# Designing a minibinder against an OsmC family protein

An exposed β-strand poses a mixed chemical problem: its backbone offers hydrogen bonds, while the side chains around it range from oily to charged, and a binder must compete with water for both. On this OsmC family protein from Anaeromyxobacter, such a strand lay between helices and a polar loop. Every structure and binding outcome described here was computed rather than measured.

Target sequence: MSEYDVTARSTDVFGRVLCGIRDHHFIIDGPVINGAPGEEVTPVEVSLSAVAACGVELIQALARKENMPLRTVGVKMHGVLDRAKQPRSDVRTLNSVAMDFTLGGVDDSQAAVLVAGFKRL

Starting minibinder, 69 residues: GEPKWRITYLFKNTVKGPVDEPLQFLIQLAILAAMLAGGDDDDKSKKTIKFRTPEGTEVTIEVESEIRR

Here is the predicted structure of the unmutated complex.
């Protein structure tokens, strides 16, 4: 069983939120369109970064399991939220996400196994 | 450098009923969970997630994913 505790509290700036996880603290800003500062990372950006980090770790773990000579893993995330392409005018959700993987130390066959392994997750 | 491998996820959402800010966030979480929940070994796959809120809003998320070299 795993338990997770996360805190979030307002600051004196609208839409600027102080988050806490164990001894780590960081700011998440709402987007400017909602009247927030938009200077620190936004909730969608943090969410995408969590997925990216998961991708890196899973690829590393799979490479280790398969005894592959993986040296480096890079993942770039590109999310699109187009308000004009929503099912309704009052819906604002991601339309697409692209994950670009750069794997060092493995050949094409090994890279294909690792990326497919993440997708299979 | 240029990416060597790419996974593309395309989302099609159908929403029937009221939508508020908490539901927007819930749909975003469902989309991200769908990416992490995976699917099959095929280079191209499609899956559907459905849920209903306590307010009676019905949400359907279709996820299309593809691996490209």

The binder's first strand paired with the target's backbone from Asn95 to Phe101, and its first helix ran alongside. Each design made substitutions in the baseline, meaning the best binder so far.

## Design 1

Changing tryptophan 5 to tyrosine left predicted binding about the same. On the binder's first strand, either ring lay against target Ala111, Ala112 and Val115. Tyrosine added a hydrogen bond to the backbone of target Asp108, without a net benefit, so the starting sequence remained the baseline.

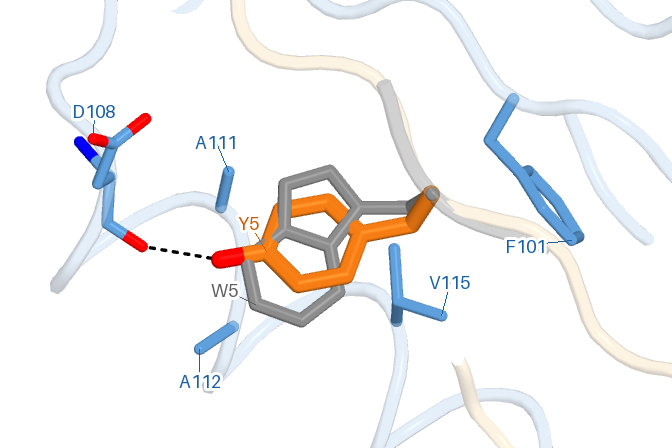
Tryptophan 5 (old, gray) to tyrosine (new, orange), with target Asp108, Ala111, Ala112 and Val115 in blue. These views use one predicted model apiece and draw its polar contacts as dashes; the text counts only contacts that most of the models share.

## Design 2

Combining tryptophan 5 to tyrosine with arginine 6 to tyrosine was predicted to diminish binding. The first substitution had been neutral alone, which implicated the second. Binder Arg6 had formed a salt bridge with target Asp100, and an uncharged ring resting on that carboxylate was probably a poor replacement.

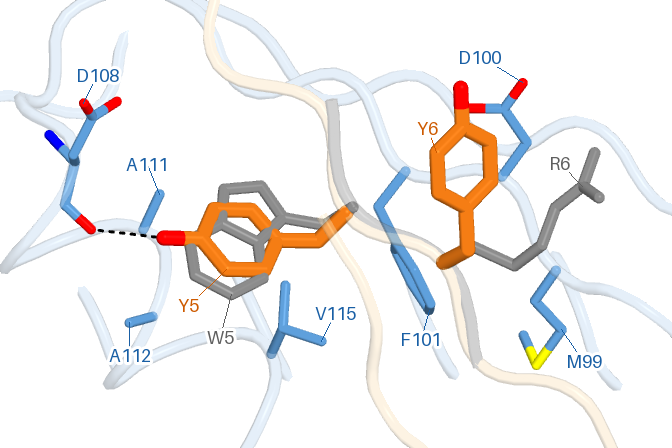
Tryptophan 5 and arginine 6, each to tyrosine, near target Asp100, Phe101 and Asp108.

## Design 3

Tyrosine 9 to threonine, with glutamate 66 to arginine, diminished predicted binding. Thr9 kept the strand pairing with target Val97 but no longer reached target Met99. Position 66, on the third strand, only grazed the target either way, so the lost cover over methionine seemed the likelier cause.

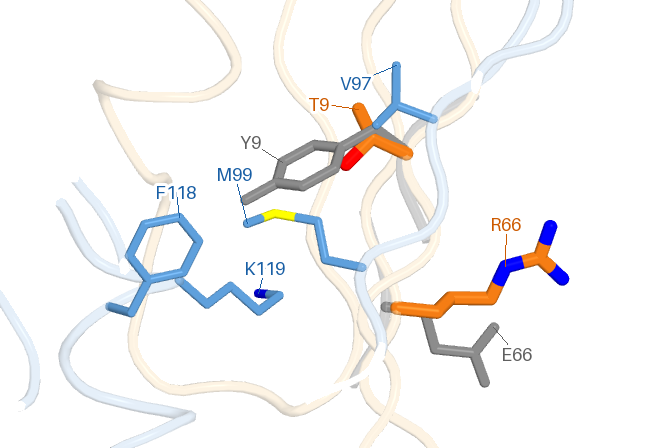
Tyrosine 9 to threonine and glutamate 66 to arginine, near target Val97, Met99 and Lys119.

## Design 4

Leucine 10 to phenylalanine, asparagine 13 to valine and glutamate 21 to proline together made little difference to modelled binding. Phe10 settled against target Ser96, while Val13 gave up a hydrogen bond to target Thr93 and Pro21 a salt bridge to target Arg92. Either those polar links mattered little or new packing offset their loss.

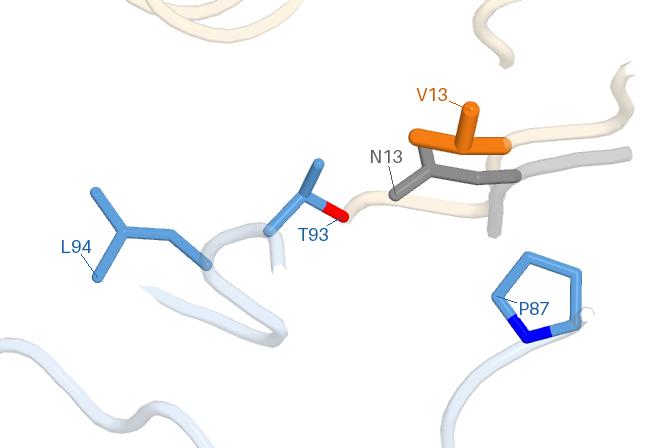
Asparagine 13 to valine, beside target Pro87, Thr93 and Leu94.

## Design 5

The single substitution of phenylalanine 11 to aspartate was predicted to diminish binding. The ring had spread across target Asn95, Ser96 and Val97, whereas aspartate touched only Asn95. The backbone hydrogen bond survived, suggesting that the cost came from lost nonpolar surface or from partly burying a charge.

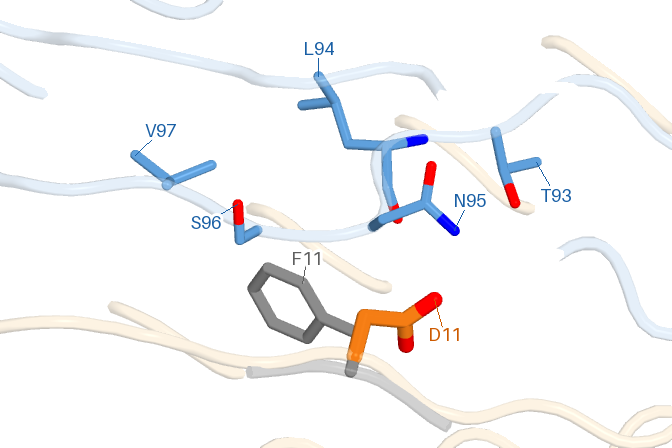
Phenylalanine 11 to aspartate, against target Asn95, Ser96 and Val97.

## Design 6

With glutamine 24 to methionine and isoleucine 27 to lysine, both in the first helix, computed binding diminished. Gln24 had hydrogen-bonded to the backbone of target Asp90 and Arg92; methionine, lacking a donor, merely leaned on that loop. Lys27 still met target Thr93, but binder Glu21 lost its salt bridge.

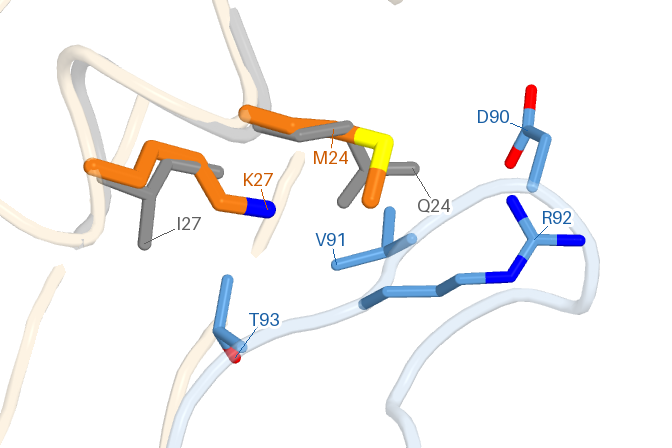
Glutamine 24 to methionine and isoleucine 27 to lysine, along target Asp90 to Thr93.

## Design 7

Aspartate 40 to serine was predicted to boost binding, and this design became the baseline. In a binder loop, Asp40 had hardly engaged target Lys119 or Arg120 despite their opposite charge. Ser40 made a backbone hydrogen bond to Lys119, and binder Asp41 packed against Arg120. A smaller, neutral residue may have let this acidic loop settle closer.

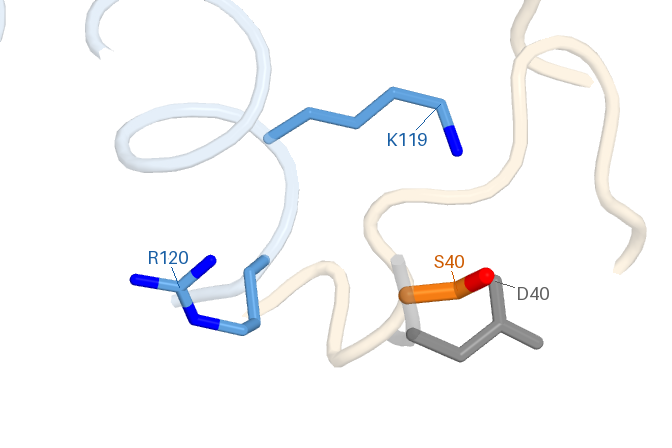
Aspartate 40 to serine, beside target Lys119 and Arg120.

## Design 8

Shortening isoleucine 7 to valine diminished predicted binding. From the first strand, isoleucine had reached target Phe101, Val115, Phe118 and Lys119. Valine kept its strand pairing and the Phe101 contact but fell short of the three helix residues, so one carbon apparently mattered for filling this space.

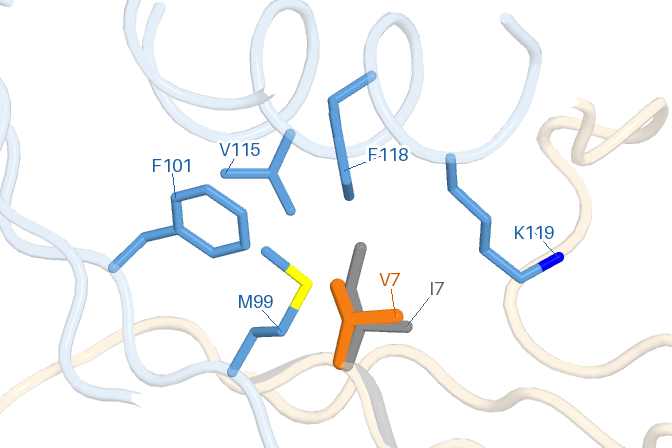
Isoleucine 7 to valine, among target Phe101, Val115, Phe118 and Lys119.

## Design 9

Phenylalanine 11 to asparagine, valine 19 to glutamine and alanine 37 to asparagine were together predicted to diminish binding. Asn11 gained a hydrogen bond to the backbone of target Leu94 but left Ser96 and Val97 behind. In a loop, Gln19 traded target Arg88 and Val91 for Asp90, while position 37 stayed peripheral. Polar groups seemingly could not replace the lost packing.

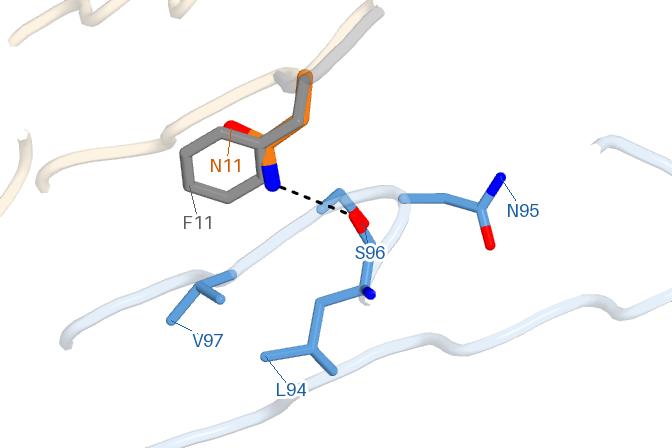
Phenylalanine 11 to asparagine, along target Leu94 to Val97.

## Design 10

Lysine 4 to glycine, isoleucine 7 to leucine and tyrosine 9 to phenylalanine left expected binding essentially unchanged. Position 4 had little contact to lose. Leu7, unlike valine, still reached target Phe118 and Lys119, and Phe9 still covered target Met99, suggesting that the tyrosine hydroxyl was dispensable.

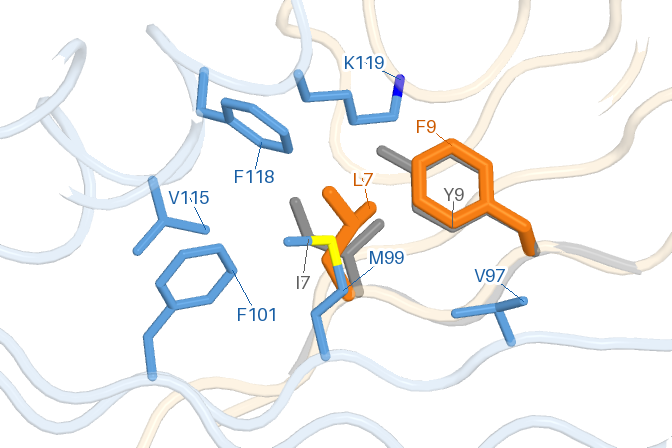
Isoleucine 7 to leucine and tyrosine 9 to phenylalanine, near target Met99, Phe118 and Lys119.

## Design 11

Methionine 35 to leucine neither boosted nor diminished predicted binding appreciably. This helix position kept target Val97 and exchanged target Met99 for Val51, apparently an even trade between hydrophobic partners. The baseline kept its methionine.

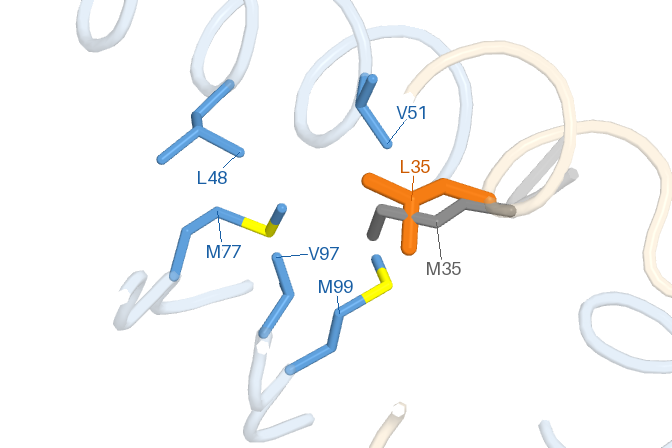
Methionine 35 to leucine, among target Val51, Val97 and Met99.

## Design 12

A design with lysine 4 to glycine, leucine 32 to tryptophan and leucine 36 to tyrosine was predicted to diminish binding. On the helix, Trp32 extended beyond target Ser47 to Leu48, Val51 and Leu94, while Tyr36 kept target Cys54 but lost Val51. Gly4 remained marginal. The large rings may have fitted poorly despite the wider contact, though neither was tested alone.

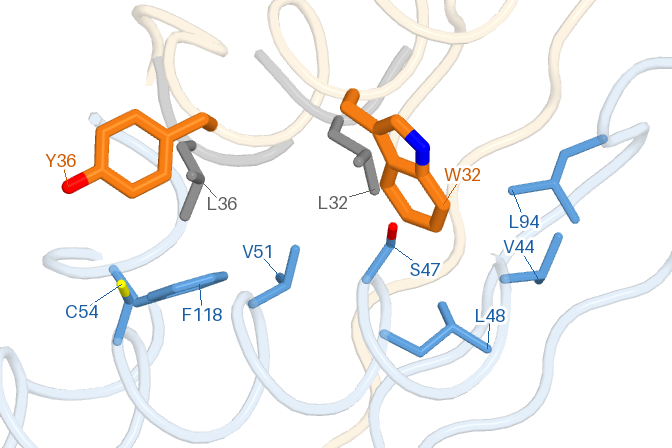
Leucine 32 to tryptophan and leucine 36 to tyrosine, facing target Ser47, Leu48, Val51 and Cys54.

## Design 13

Glutamine 24 to lysine, paired with glutamate 66 to aspartate, diminished modelled binding. Lys24 held the backbone of target Asp90 but let go of Val91 and Arg92, so an amide probably suited that loop better. Position 66 stayed at the fringe, and binder Glu21 and Ser40 also lost their polar links.

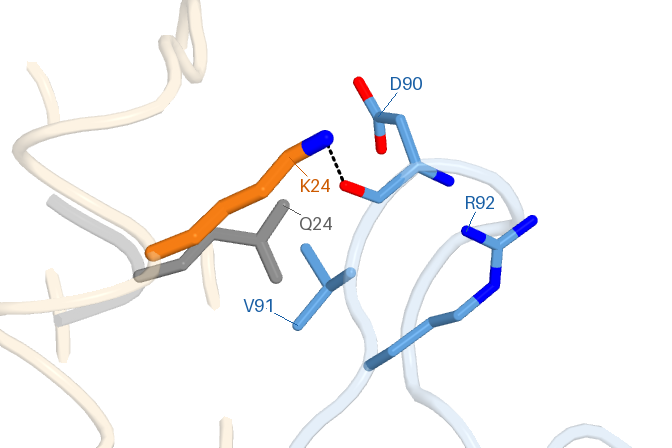
Glutamine 24 to lysine, beside target Asp90, Val91 and Arg92.

## Design 14

After glutamate 2 to leucine, valine 15 to tyrosine and leucine 32 to methionine, predicted binding stayed about level. Leu2 found target Gly104, Tyr15 lost valine's contact with target Arg88, and Met32 met target Ser47 as leucine had. Small gains and losses plausibly cancelled.

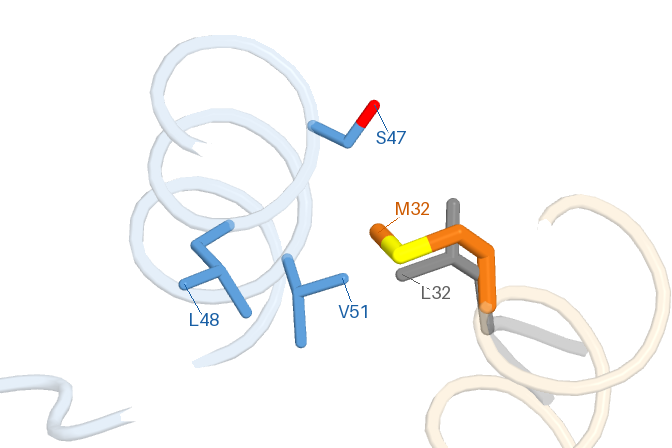
Leucine 32 to methionine, near target Ser47, Leu48 and Val51.

## Design 15

Tyrosine 9 to glutamine plus glutamate 66 to lysine was predicted to diminish binding. Gln9 retained both the pairing with target Val97 and the contact with Met99, while Lys66 had no lasting partner, so the contacts did not explain the result. As in design 3, a ring was removed and a charge reversed, and either could have mattered.

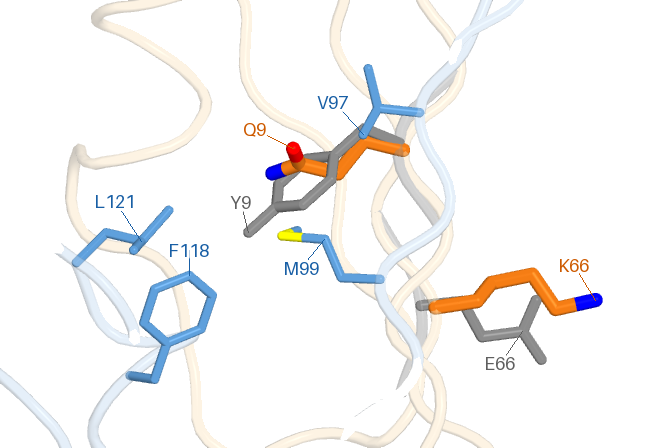
Tyrosine 9 to glutamine and glutamate 66 to lysine, with target Val97, Met99 and Phe118.

## Design 16

Proline 3 to threonine with isoleucine 7 to valine left computed binding much as it was. Val7 again lost the target helix, but Thr3, in the opening loop, paired with the backbone of target Leu103 and hydrogen-bonded to Asp108. Since valine alone had been unfavorable, threonine probably compensated. Neither was carried forward.

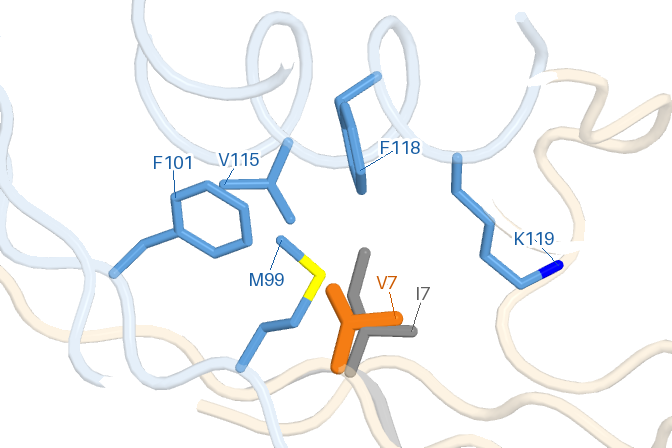
Isoleucine 7 to valine, with target Met99, Phe101, Val115 and Phe118.

## Design 17

Together, phenylalanine 11 to isoleucine, asparagine 13 to glutamate and isoleucine 31 to leucine diminished predicted binding. Ile11 touched target Leu94 instead of Val97, while Glu13 kept the hydrogen bond to target Thr93 and Leu31 stayed on Leu94. A branched chain may have replaced the flat ring poorly, but these modest shifts did not settle the cause.

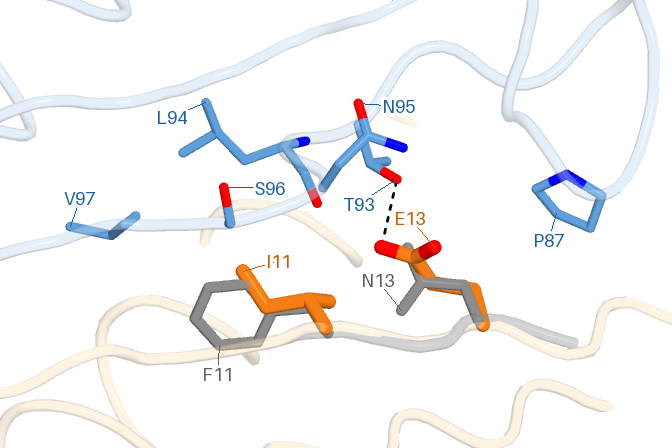
Phenylalanine 11 to isoleucine and asparagine 13 to glutamate, along target Thr93 to Val97.

## Design 18

Asparagine 13 to proline and glutamine 24 to asparagine were predicted to boost binding, and both joined Ser40 in the baseline. Pro13 exchanged the hydrogen bond to target Thr93 for packing against Pro87. The shorter amide of Asn24 preserved glutamine's contacts, and binder Val15 and Val19 gained target Val91 and Asp90, respectively. A snugger fit to this loop was plausible, though neither substitution could be credited alone.

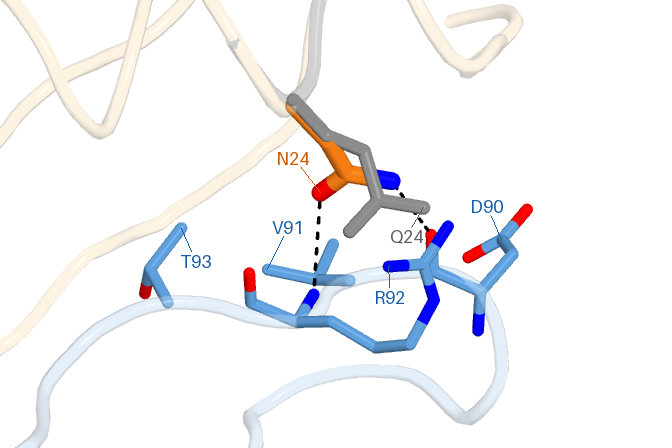
Glutamine 24 to asparagine, beside target Asp90, Val91 and Arg92.

## Design 19

Tryptophan 5 to tyrosine, methionine 35 to isoleucine and alanine 37 to serine boosted predicted binding, and all were kept. Tyr5 again bonded to the backbone of target Asp108, and binder Pro3 paired with target Leu103. Ile35 retained target Val51 and Val97, while Ser37 only brushed target Leu121. The same new contacts had brought no benefit in design 1, so they did not fully explain the gain.

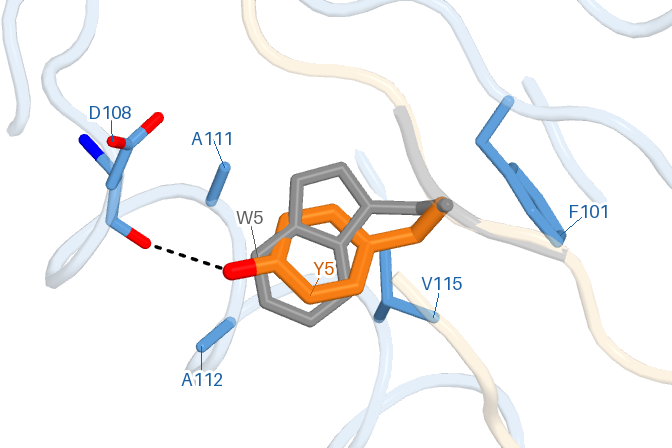
Tryptophan 5 to tyrosine, against target Asp108, Ala111, Ala112 and Val115.

## What the predictions favored

Design 19 was the best overall, with a confidently modelled interface and far better predicted binding than the start. It carried Tyr5, Pro13, Asn24, Ile35, Ser37 and Ser40.

Final sequence: GEPKYRITYLFKPTVKGPVDEPLNFLIQLAILAAILSGGSDDDKSKKTIKFRTPEGTEVTIEVESEIRR

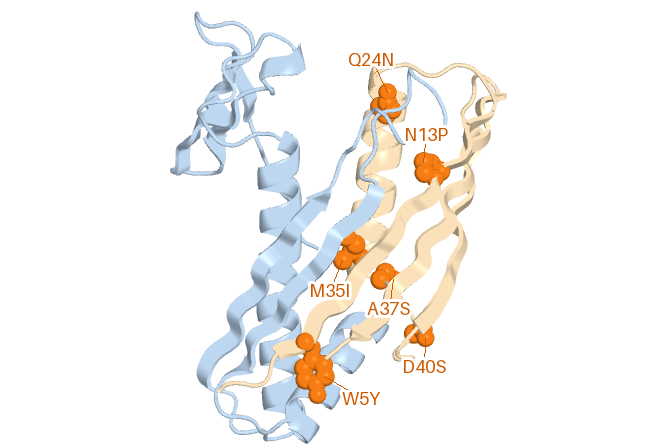
The final complex, with the target pale blue, the binder pale orange and the substituted side chains as orange spheres.

The predictions favored a binder strand paired with target Asn95 to Leu103 and bearing substantial side chains: aromatics at 5 and 9, isoleucine or perhaps leucine at 7, phenylalanine at 11, and arginine at 6 opposite target Asp100. At the target's Pro87 to Arg92 loop, they favored an amide at binder position 24, best as asparagine alongside Pro13. Medium-sized hydrophobic residues at 32, 35 and 36 suited the patch around target Val51, and serine at 40 suited the approach to target Lys119.

Modelled binding suffered when position 7 was shortened without compensation, and in designs that removed the ring at 9 or 11, the charge at 6 or the amide at 24, or placed large aromatics at both 32 and 36. Most of those warnings came from combined substitutions, so the firmest concerned valine at 7 and aspartate at 11.